Nanobody variants against UPF0251 protein G0Q07_10845

The starting design is a nanobody (VHH) set against helices and loops of UPF0251 protein G0Q07_10845, from Bacteroidota. All structures and outcomes here are computed predictions, untested by experiment.

Target sequence: MPRRKRNRRIQVPPVIKGMSVYGVRGRKTNEVILHLEEYEAIRLLDYQNLTQEEAAVFMDVSRPTLTRIYEEARNKVATAFVEGRDLIFRGGDIYFDKNWFKCNSCKASFSDYSENKEKCPVCNSEDLISLNDYYMDK

Starting design: EVQLVESGGGLVQPGGSLTLSCAASGFTFSTYPMAWYRQAPGKKRELVAIVAPGGIPNYMDSVKGRFTISRDNAKNSVYLQMNSLRAEDTAVYYCAAGRFGITGMDYWGQGTLVTVSS

Here is the predicted structure of the unmutated complex.
Amino acid sequence: MPRRKRNRRIQVPPVIKGMSVYGVRGRKTNEVILHLEEYEAIRLLDYQNLTQEEAAVFMDVSRPTLTRIYEEARNKVATAFVEGRDLIFRGGDIYFDKNWFKCNSCKASFSDYSENKEKCPVCNSEDLISLNDYYMDK
Amino acid sequence: EVQLVESGGGLVQPGGSLTLSCAASGFTFSTYPMAWYRQAPGKKRELVAIVAPGGIPNYMDSVKGRFTISRDNAKNSVYLQMNSLRAEDTAVYYCAAGRFGITGMDYWGQGTLVTVSS
């Protein structure tokens, strides 16, 4: 049985929730929603200089699928940039590796390859949630 | 002229460790992503790990948890700490640098041989 098309793999979560514009005269227009896989495509291709084939492997997608995500991502960023709209990083059909966690106390996201993750490396809190669980409820 | 010079390769037993180093010159090192690739006999060259100018790394699944890439912008150097080495890690390892505005790696070192054997 062939599997359903899988969610896109995110190697490193964004450290911010988006970007706000300033200096826009009058009312702000509607925000642009950049899906997490669109953010990831820009990070891998434009920030880290990977080829599309390499980025597709990291995101667990076909190269044509990666190309489509990337084209949409660039269009959204250009739209936000040119039209002066806030850019919000949210949503998408995504997953993270199991070694990514979120601390509910200090809000840090971190990766840990150890077998027994018990405490946040930033604040020592034991109140941790897997990053997948954190993003699946949204 | 851009130069990337690898060192630290050698023969090591399975389960052992090695640290590879790459000294860079001829470009503004701190603004470029740096990577390690490897090529085993009869195989295509493949990415192993990459580190962004800001220090954020990515790793191929075959090396996650065993290898650590890092960079020292003050020394124009990138490193690959390889732990828990396996026979399948045997390859020539290449240091590579990206170039702004072009996807893929534009500058390459000559490589250093890592052999993992009993």

Numbering is sequential along each chain, not an antibody scheme. The binder's loops gather around target Tyr47, Gln48 and Asn49. Pro33 in CDR1 rests on the latter two, CDR2 covers target Tyr47 and Gln48, and the CDR3 backbone hydrogen-bonds to target Asn49. In the framework, Tyr37 hydrogen-bonds to target Glu54, Leu47 and Met60 lie against target Phe58, and Asp61 and Lys64 form salt bridges with target Arg9 and Asp97, respectively. Each variant is built on the incumbent, the best design so far.

The first swap is Ala52Gly in CDR2, where the alanine sits against target Tyr47 and Gln48. Relative to the start, it is predicted to favor complex formation, and it is kept. Glycine only grazes those residues, while binder Ile56 gains contact with target Tyr47 and binder Met60 leaves target Phe58. Removing the methyl group may let the loop settle more closely.

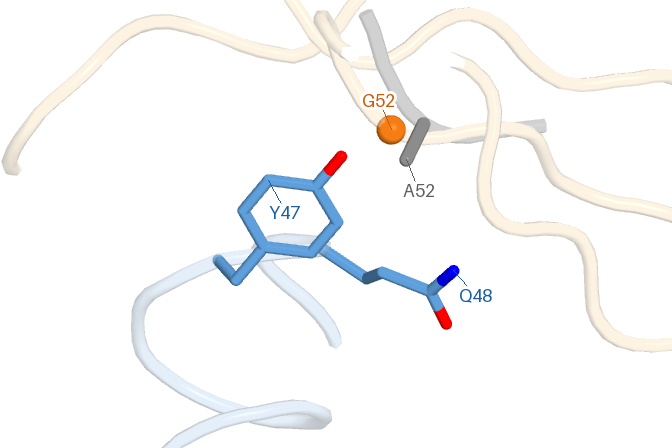
Ala52Gly beside target Tyr47 and Gln48, with the old side chain in gray, the new residue in orange and target residues in blue. Only one of the repeated predictions is pictured each time, with dashes for its possible hydrogen bonds; the text goes by what most predictions agree on, which may be fewer bonds.

Pro57Ala replaces a CDR2 proline that skims target Val12, Arg43 and Gln48. When evaluated, it badly hurts predicted binding. No reliable bound arrangement emerges. Such faint contacts do not explain the loss, though in this version of the binder the ring may help shape the loop.

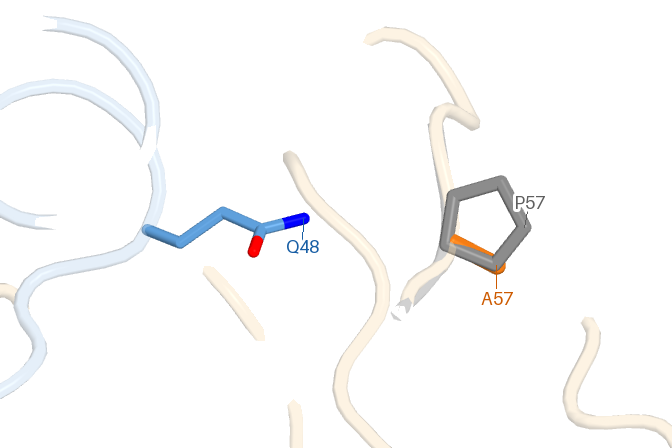
Pro57Ala laid onto the incumbent's pose, near target Gln48.

Pro33Gln + Gly54Phe alters a CDR1 proline resting on target Gln48 and a CDR2 glycine whose backbone hydrogen-bonds to target Tyr47. With this pair, modelled binding gets much worse. The binder has no convincing placement. Either larger side chain could crowd the site, but their effects cannot be separated.

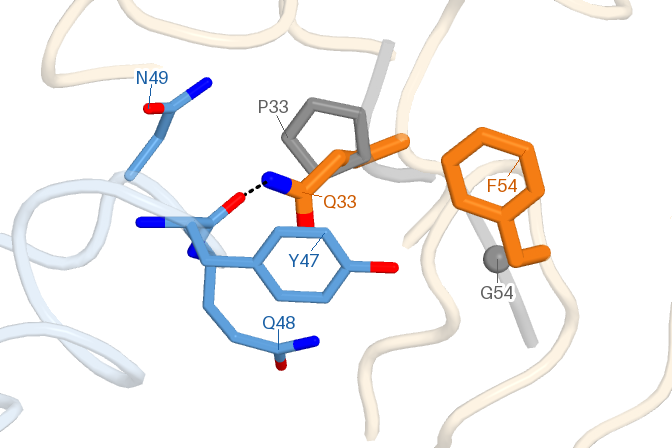
Pro33Gln + Gly54Phe with target Tyr47, Gln48 and Asn49.

Gly104Leu adds a side chain where the CDR3 backbone hydrogen-bonds to the backbone of target Asn49. The swap is a large predicted loss for binding. The complex becomes too uncertain to assign contacts. A close approach between backbones probably suits glycine, which is tiny and adopts angles that other residues resist.

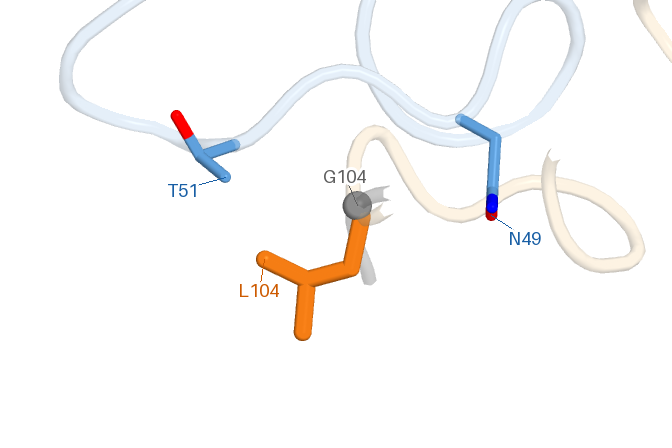
Gly104Leu overlaid on the incumbent's pose, with target Asn49 and Thr51.

Gly52Ser revisits the CDR2 glycine that grazes target Tyr47 and Gln48. If it is made, the binder is expected to bind far worse. No dependable pose remains. Glycine outranks both alanine and serine here, suggesting that the loop has little room for any side chain.

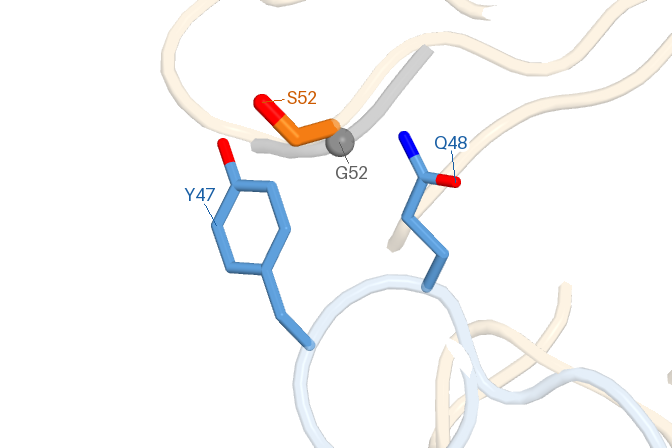
Gly52Ser placed on the incumbent's pose, beside target Tyr47 and Gln48.

Gly104Val puts a compact, branched residue at the CDR3 backbone link to target Asn49. Against the incumbent, it seems in the model to strongly disfavor complex formation. The binder's position is unresolved. Valine is shorter than leucine, but branching next to the backbone may still prevent the shape that glycine allows.

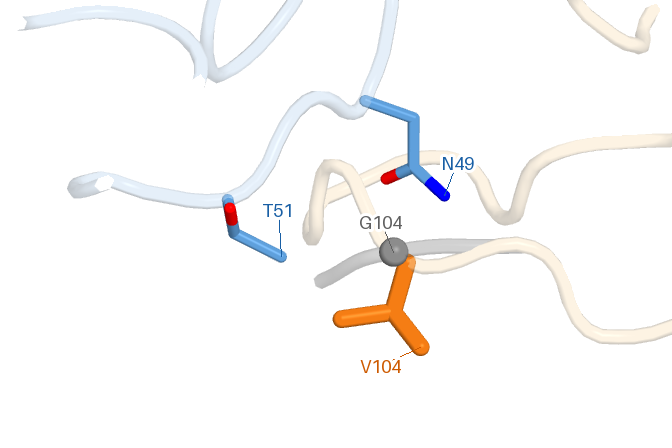
Gly104Val superimposed on the incumbent's pose, with target Asn49 and Thr51.

Gly55Trp + Asn58Phe brings aromatic rings into CDR2. Gly55 brushes target Tyr47, while Asn58 lies against target Gln11 and hydrogen-bonds to target Arg43. On evaluation, the pair severely hurts computed binding. No trustworthy complex results. Phenylalanine cannot replace the amide's hydrogen bond, and tryptophan may not fit the turn, so either could be responsible.

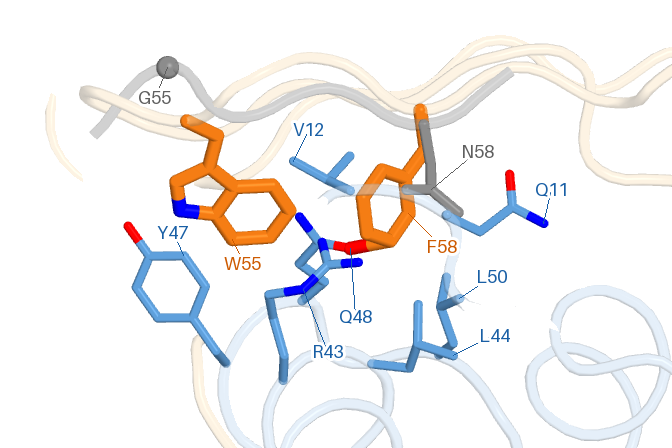
Gly55Trp + Asn58Phe among target residues including Gln11, Arg43 and Tyr47.

Val51Leu lengthens a CDR2 residue in marginal contact with target Gln48. Here, predicted binding gets far worse. The model cannot place the binder with confidence. Target contacts offer no explanation, although the valine may support CDR2 from within the nanobody.

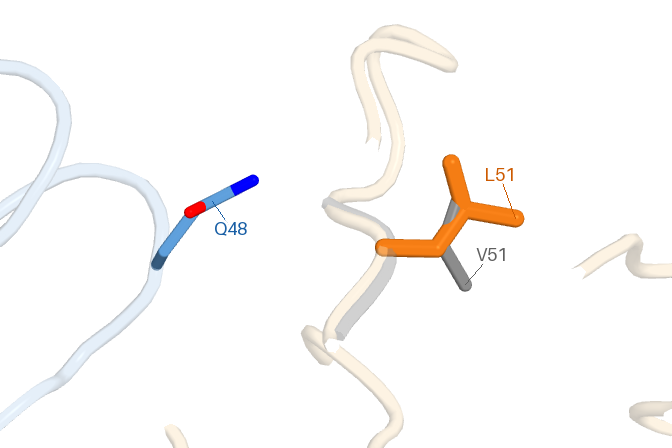
Val51Leu laid onto the incumbent's pose, near target Gln48.

Pro33Tyr exchanges the CDR1 proline lying on target Gln48 for a large aromatic residue. It is a heavy loss for modelled binding. With no credible pose to inspect, the likeliest reading is that tyrosine is too bulky for the space beside target Gln48.

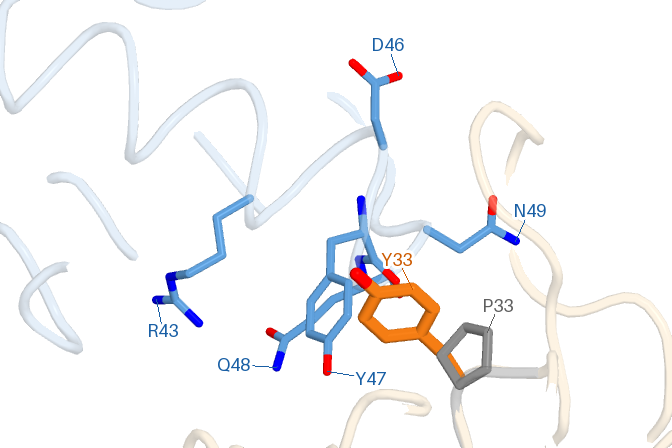
Pro33Tyr on the incumbent's pose, with target Arg43, Asp46, Tyr47, Gln48 and Asn49.

Gly104Tyr places a ring with a polar tip at the CDR3 glycine bonded to target Asn49. With this swap, the binder is predicted to bind much worse. Again no clear docking appears. Tyrosine fares like leucine and valine, which points to the loss of glycine more than to any particular side chain chemistry.

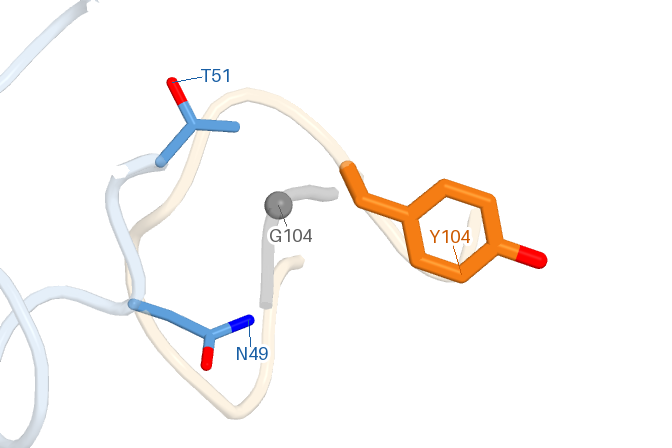
Gly104Tyr overlaid on the incumbent's pose, beside target Asn49 and Thr51.

Pro33Ser + Ile102Gly changes the CDR1 proline against target Gln48 and a CDR3 isoleucine whose backbone bonds to target Asn49. Relative to the incumbent, the pair is predicted to favor complex formation, and both swaps carry forward. Ser33 stays against target Gln48 and adds hydrogen bonds to the backbone of target Tyr47 and Gln48, while Gly102 preserves the backbone bond. A small hydrogen-bond donor plausibly suits this stretch better than proline, though neither swap is tested alone.

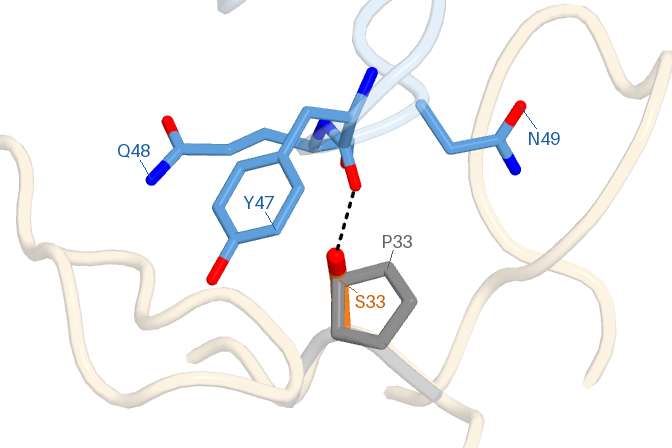
Pro33Ser with target Tyr47, Gln48 and Asn49.

Met105Ser shortens a CDR3 residue at the fringe of target Gln48 and Asn49. Evaluation shows it hurting predicted binding. Serine makes no lasting contact with the target. Since methionine touches so little, its contribution may lie in bracing CDR3.

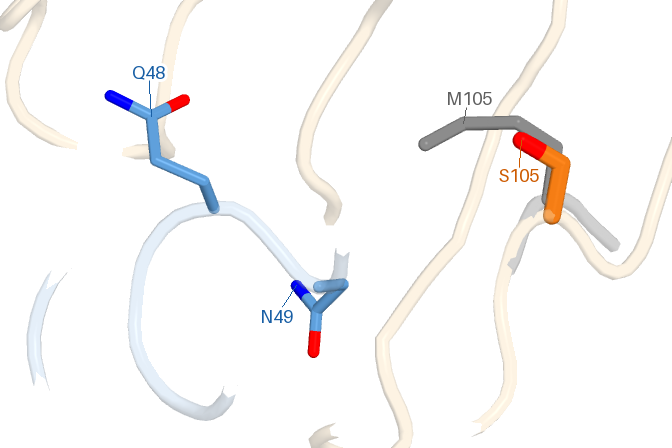
Met105Ser near target Gln48 and Asn49.

Phe100Pro replaces a CDR3 aromatic residue that only brushes target Asn49. Now modelled binding gets better, and the swap joins the incumbent. Proline touches that asparagine just as lightly, but binder Thr103 comes to rest on target Thr51. The benefit is probably indirect, with proline restricting the loop to a useful shape.

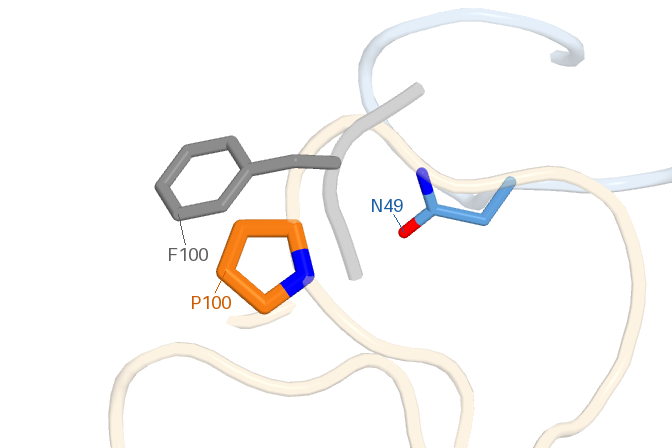
Phe100Pro beside target Asn49.

Ser33Asn + Thr103Ser spans CDR1 and CDR3. Ser33 at this point hydrogen-bonds to target Asn49 as well as the backbone of target Tyr47 and Gln48, and Thr103 leans on target Thr51. The pair is roughly binding-neutral in the prediction, so the incumbent stands. Asn33 keeps serine's contacts except the bond to target Gln48, and Ser103 merely skims target Asn49. Binder Gly101 gains a backbone bond to target Asp46, binder Gly102 loses its bond to target Asn49, and packing shifts nearby. These changes may cancel out.

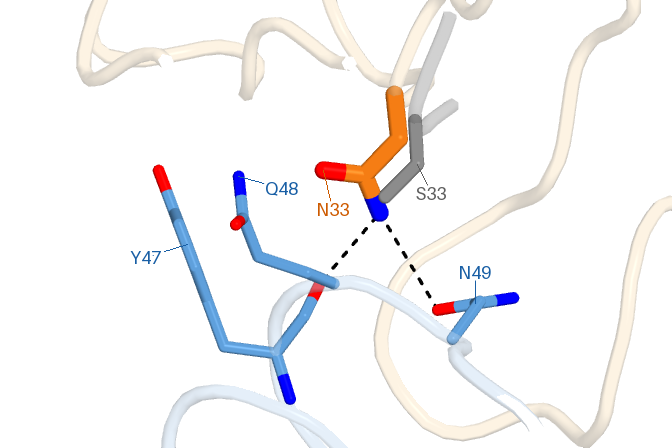
Ser33Asn with target Tyr47, Gln48 and Asn49.

Val51Tyr + Pro53Leu enlarges two CDR2 residues, the valine just reaching target Gln48 and the proline lying against target Tyr47. If both swaps are made, the binder is expected to bind worse. Tyr51 has no persistent target contact, and Leu53 hardly meets target Tyr47. Binder Ser33 also loses its packing on target Gln48 and its bonds to target Tyr47 and Asn49, suggesting that one or both swaps disturb the seating of CDR1.

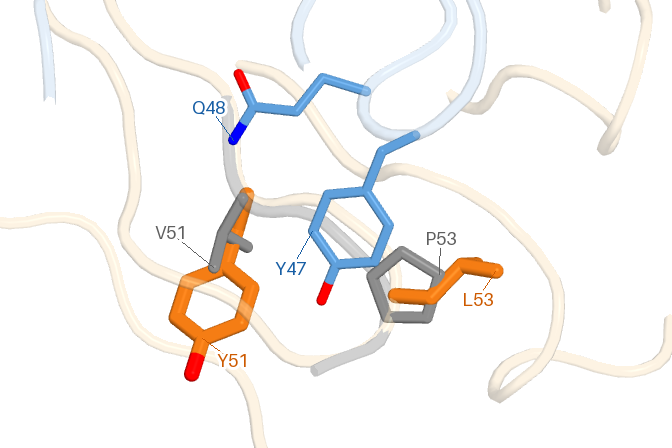
Val51Tyr + Pro53Leu beside target Tyr47 and Gln48.

Pro57Ala + Thr103Ser combines two swaps seen earlier. The CDR2 proline lightly touches target Val12, Arg43 and Gln48, and the CDR3 threonine rests on target Thr51. Compared with the incumbent, the pair is computed to favor complex formation, and both are kept. Ala57 has the same faint contacts as proline, and Ser103 skims target Asn49 through Gln52, so contacts do not explain the gain. Pro57Ala alone does very poorly on an earlier incumbent, so its effect apparently depends on Ser103 or the swaps adopted since.

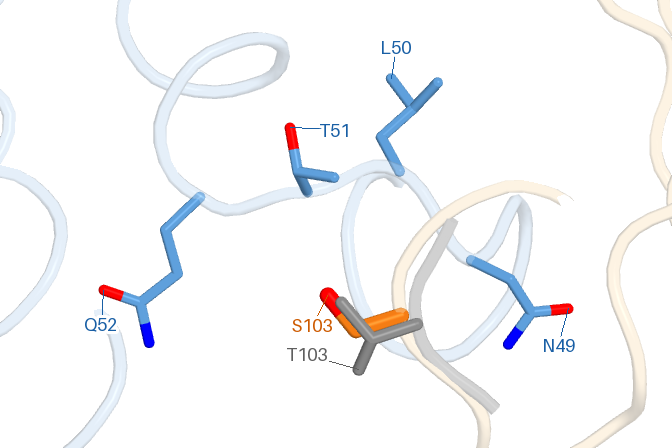
Thr103Ser with target Asn49, Leu50, Thr51 and Gln52.

Asn58Gln + Gly104His changes the CDR2 asparagine, which bonds to target Arg43 and lies on target Phe58, and the CDR3 glycine paired with the backbone of target Asn49. When evaluated, the variant greatly hurts predicted binding. Both new residues retain those contacts, and others appear, including binder Pro100 against target Tyr47. However, binder Ser33 loses its bonds to target Gln48 and Asn49, and binder Ile50 leaves target Leu50. Added bulk at either position may displace the center of the interface.

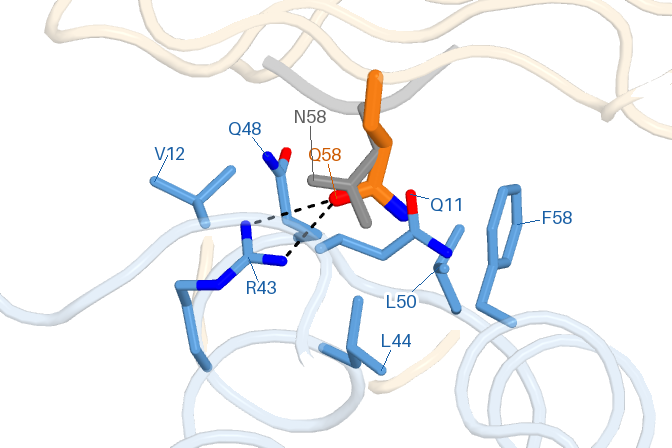
Asn58Gln among target residues including Arg43, Gln48 and Phe58.

Ser103Val puts a hydrophobic side chain on the CDR3 position that skims target Asn49 through Gln52. For this swap, modelled binding gets far worse. The binder adopts a different pose, with Val103 against target Tyr47. Threonine has a similar shape and supports the original pose, so the missing hydroxyl is a likelier cause than size.

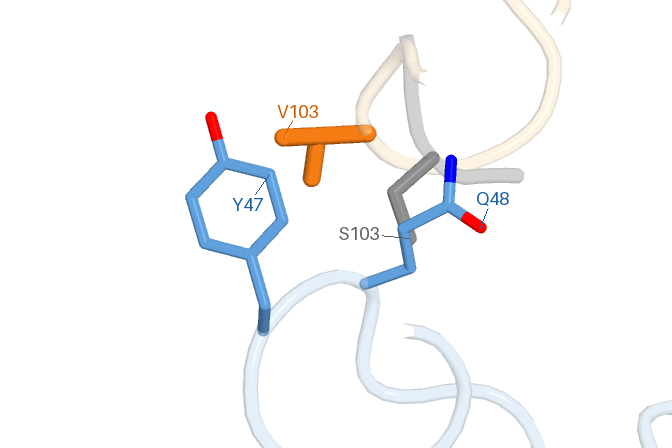
Ser103Val with target Tyr47 and Gln48, the old binder laid onto the new pose.

The best design overall carries Pro33Ser + Ala52Gly + Pro57Ala + Phe100Pro + Ile102Gly + Thr103Ser. Its predicted binding is far better than that of the start, though confidence in its modelled interface is only moderate.

Final design: EVQLVESGGGLVQPGGSLTLSCAASGFTFSTYSMAWYRQAPGKKRELVAIVGPGGIANYMDSVKGRFTISRDNAKNSVYLQMNSLRAEDTAVYYCAAGRPGGSGMDYWGQGTLVTVSS

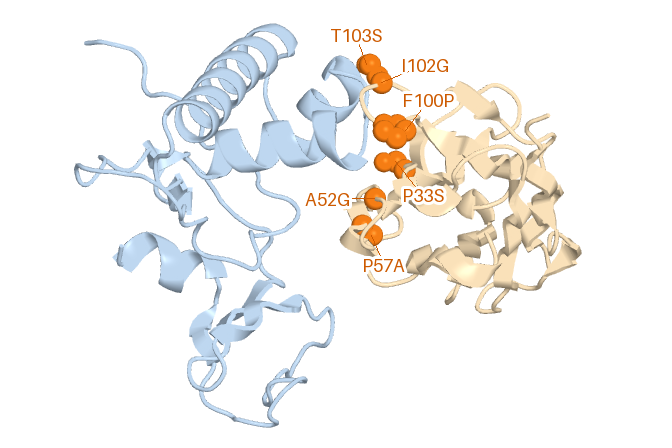
The whole final complex, with the target pale blue, the binder pale orange and side chains that differ from the start as orange spheres.

The predictions favor a binder that fits closely around target Tyr47, Gln48 and Asn49, largely through small residues and backbone hydrogen bonds. At binder position 33 they favor a small polar side chain such as serine, with asparagine tolerated in one pairing. In CDR2 they favor glycine at 52, alongside Gly54 and Gly55, whose backbones bond to target Tyr47. Binder Ile50, Pro53 and Ile56 supply hydrophobic packing, and Asn58 offers an amide to target Arg43. In CDR3, the preferred loop bonds to target Asn49 through Gly102 and Gly104, with proline at 100 and a hydroxyl at 103.

The framework contacts are never varied, but they persist in the final model: Tyr37 with target Glu54, Leu47 with target Phe58, and Asp61 and Lys64 with the opposite charges of target Arg9 and Asp97, although each also lies near a like charge.

The predictions disfavor side chains at binder positions 52 and 104, an aromatic ring at 33, enlarging Val51, valine at 103 and serine at 105. Bulkier residues at 53, 54, 55 and 58 are suspect too, though they appear only in paired swaps. Alanine at 57 is favored only in the company of other changes, so even a position with little target contact is best judged within the whole binder.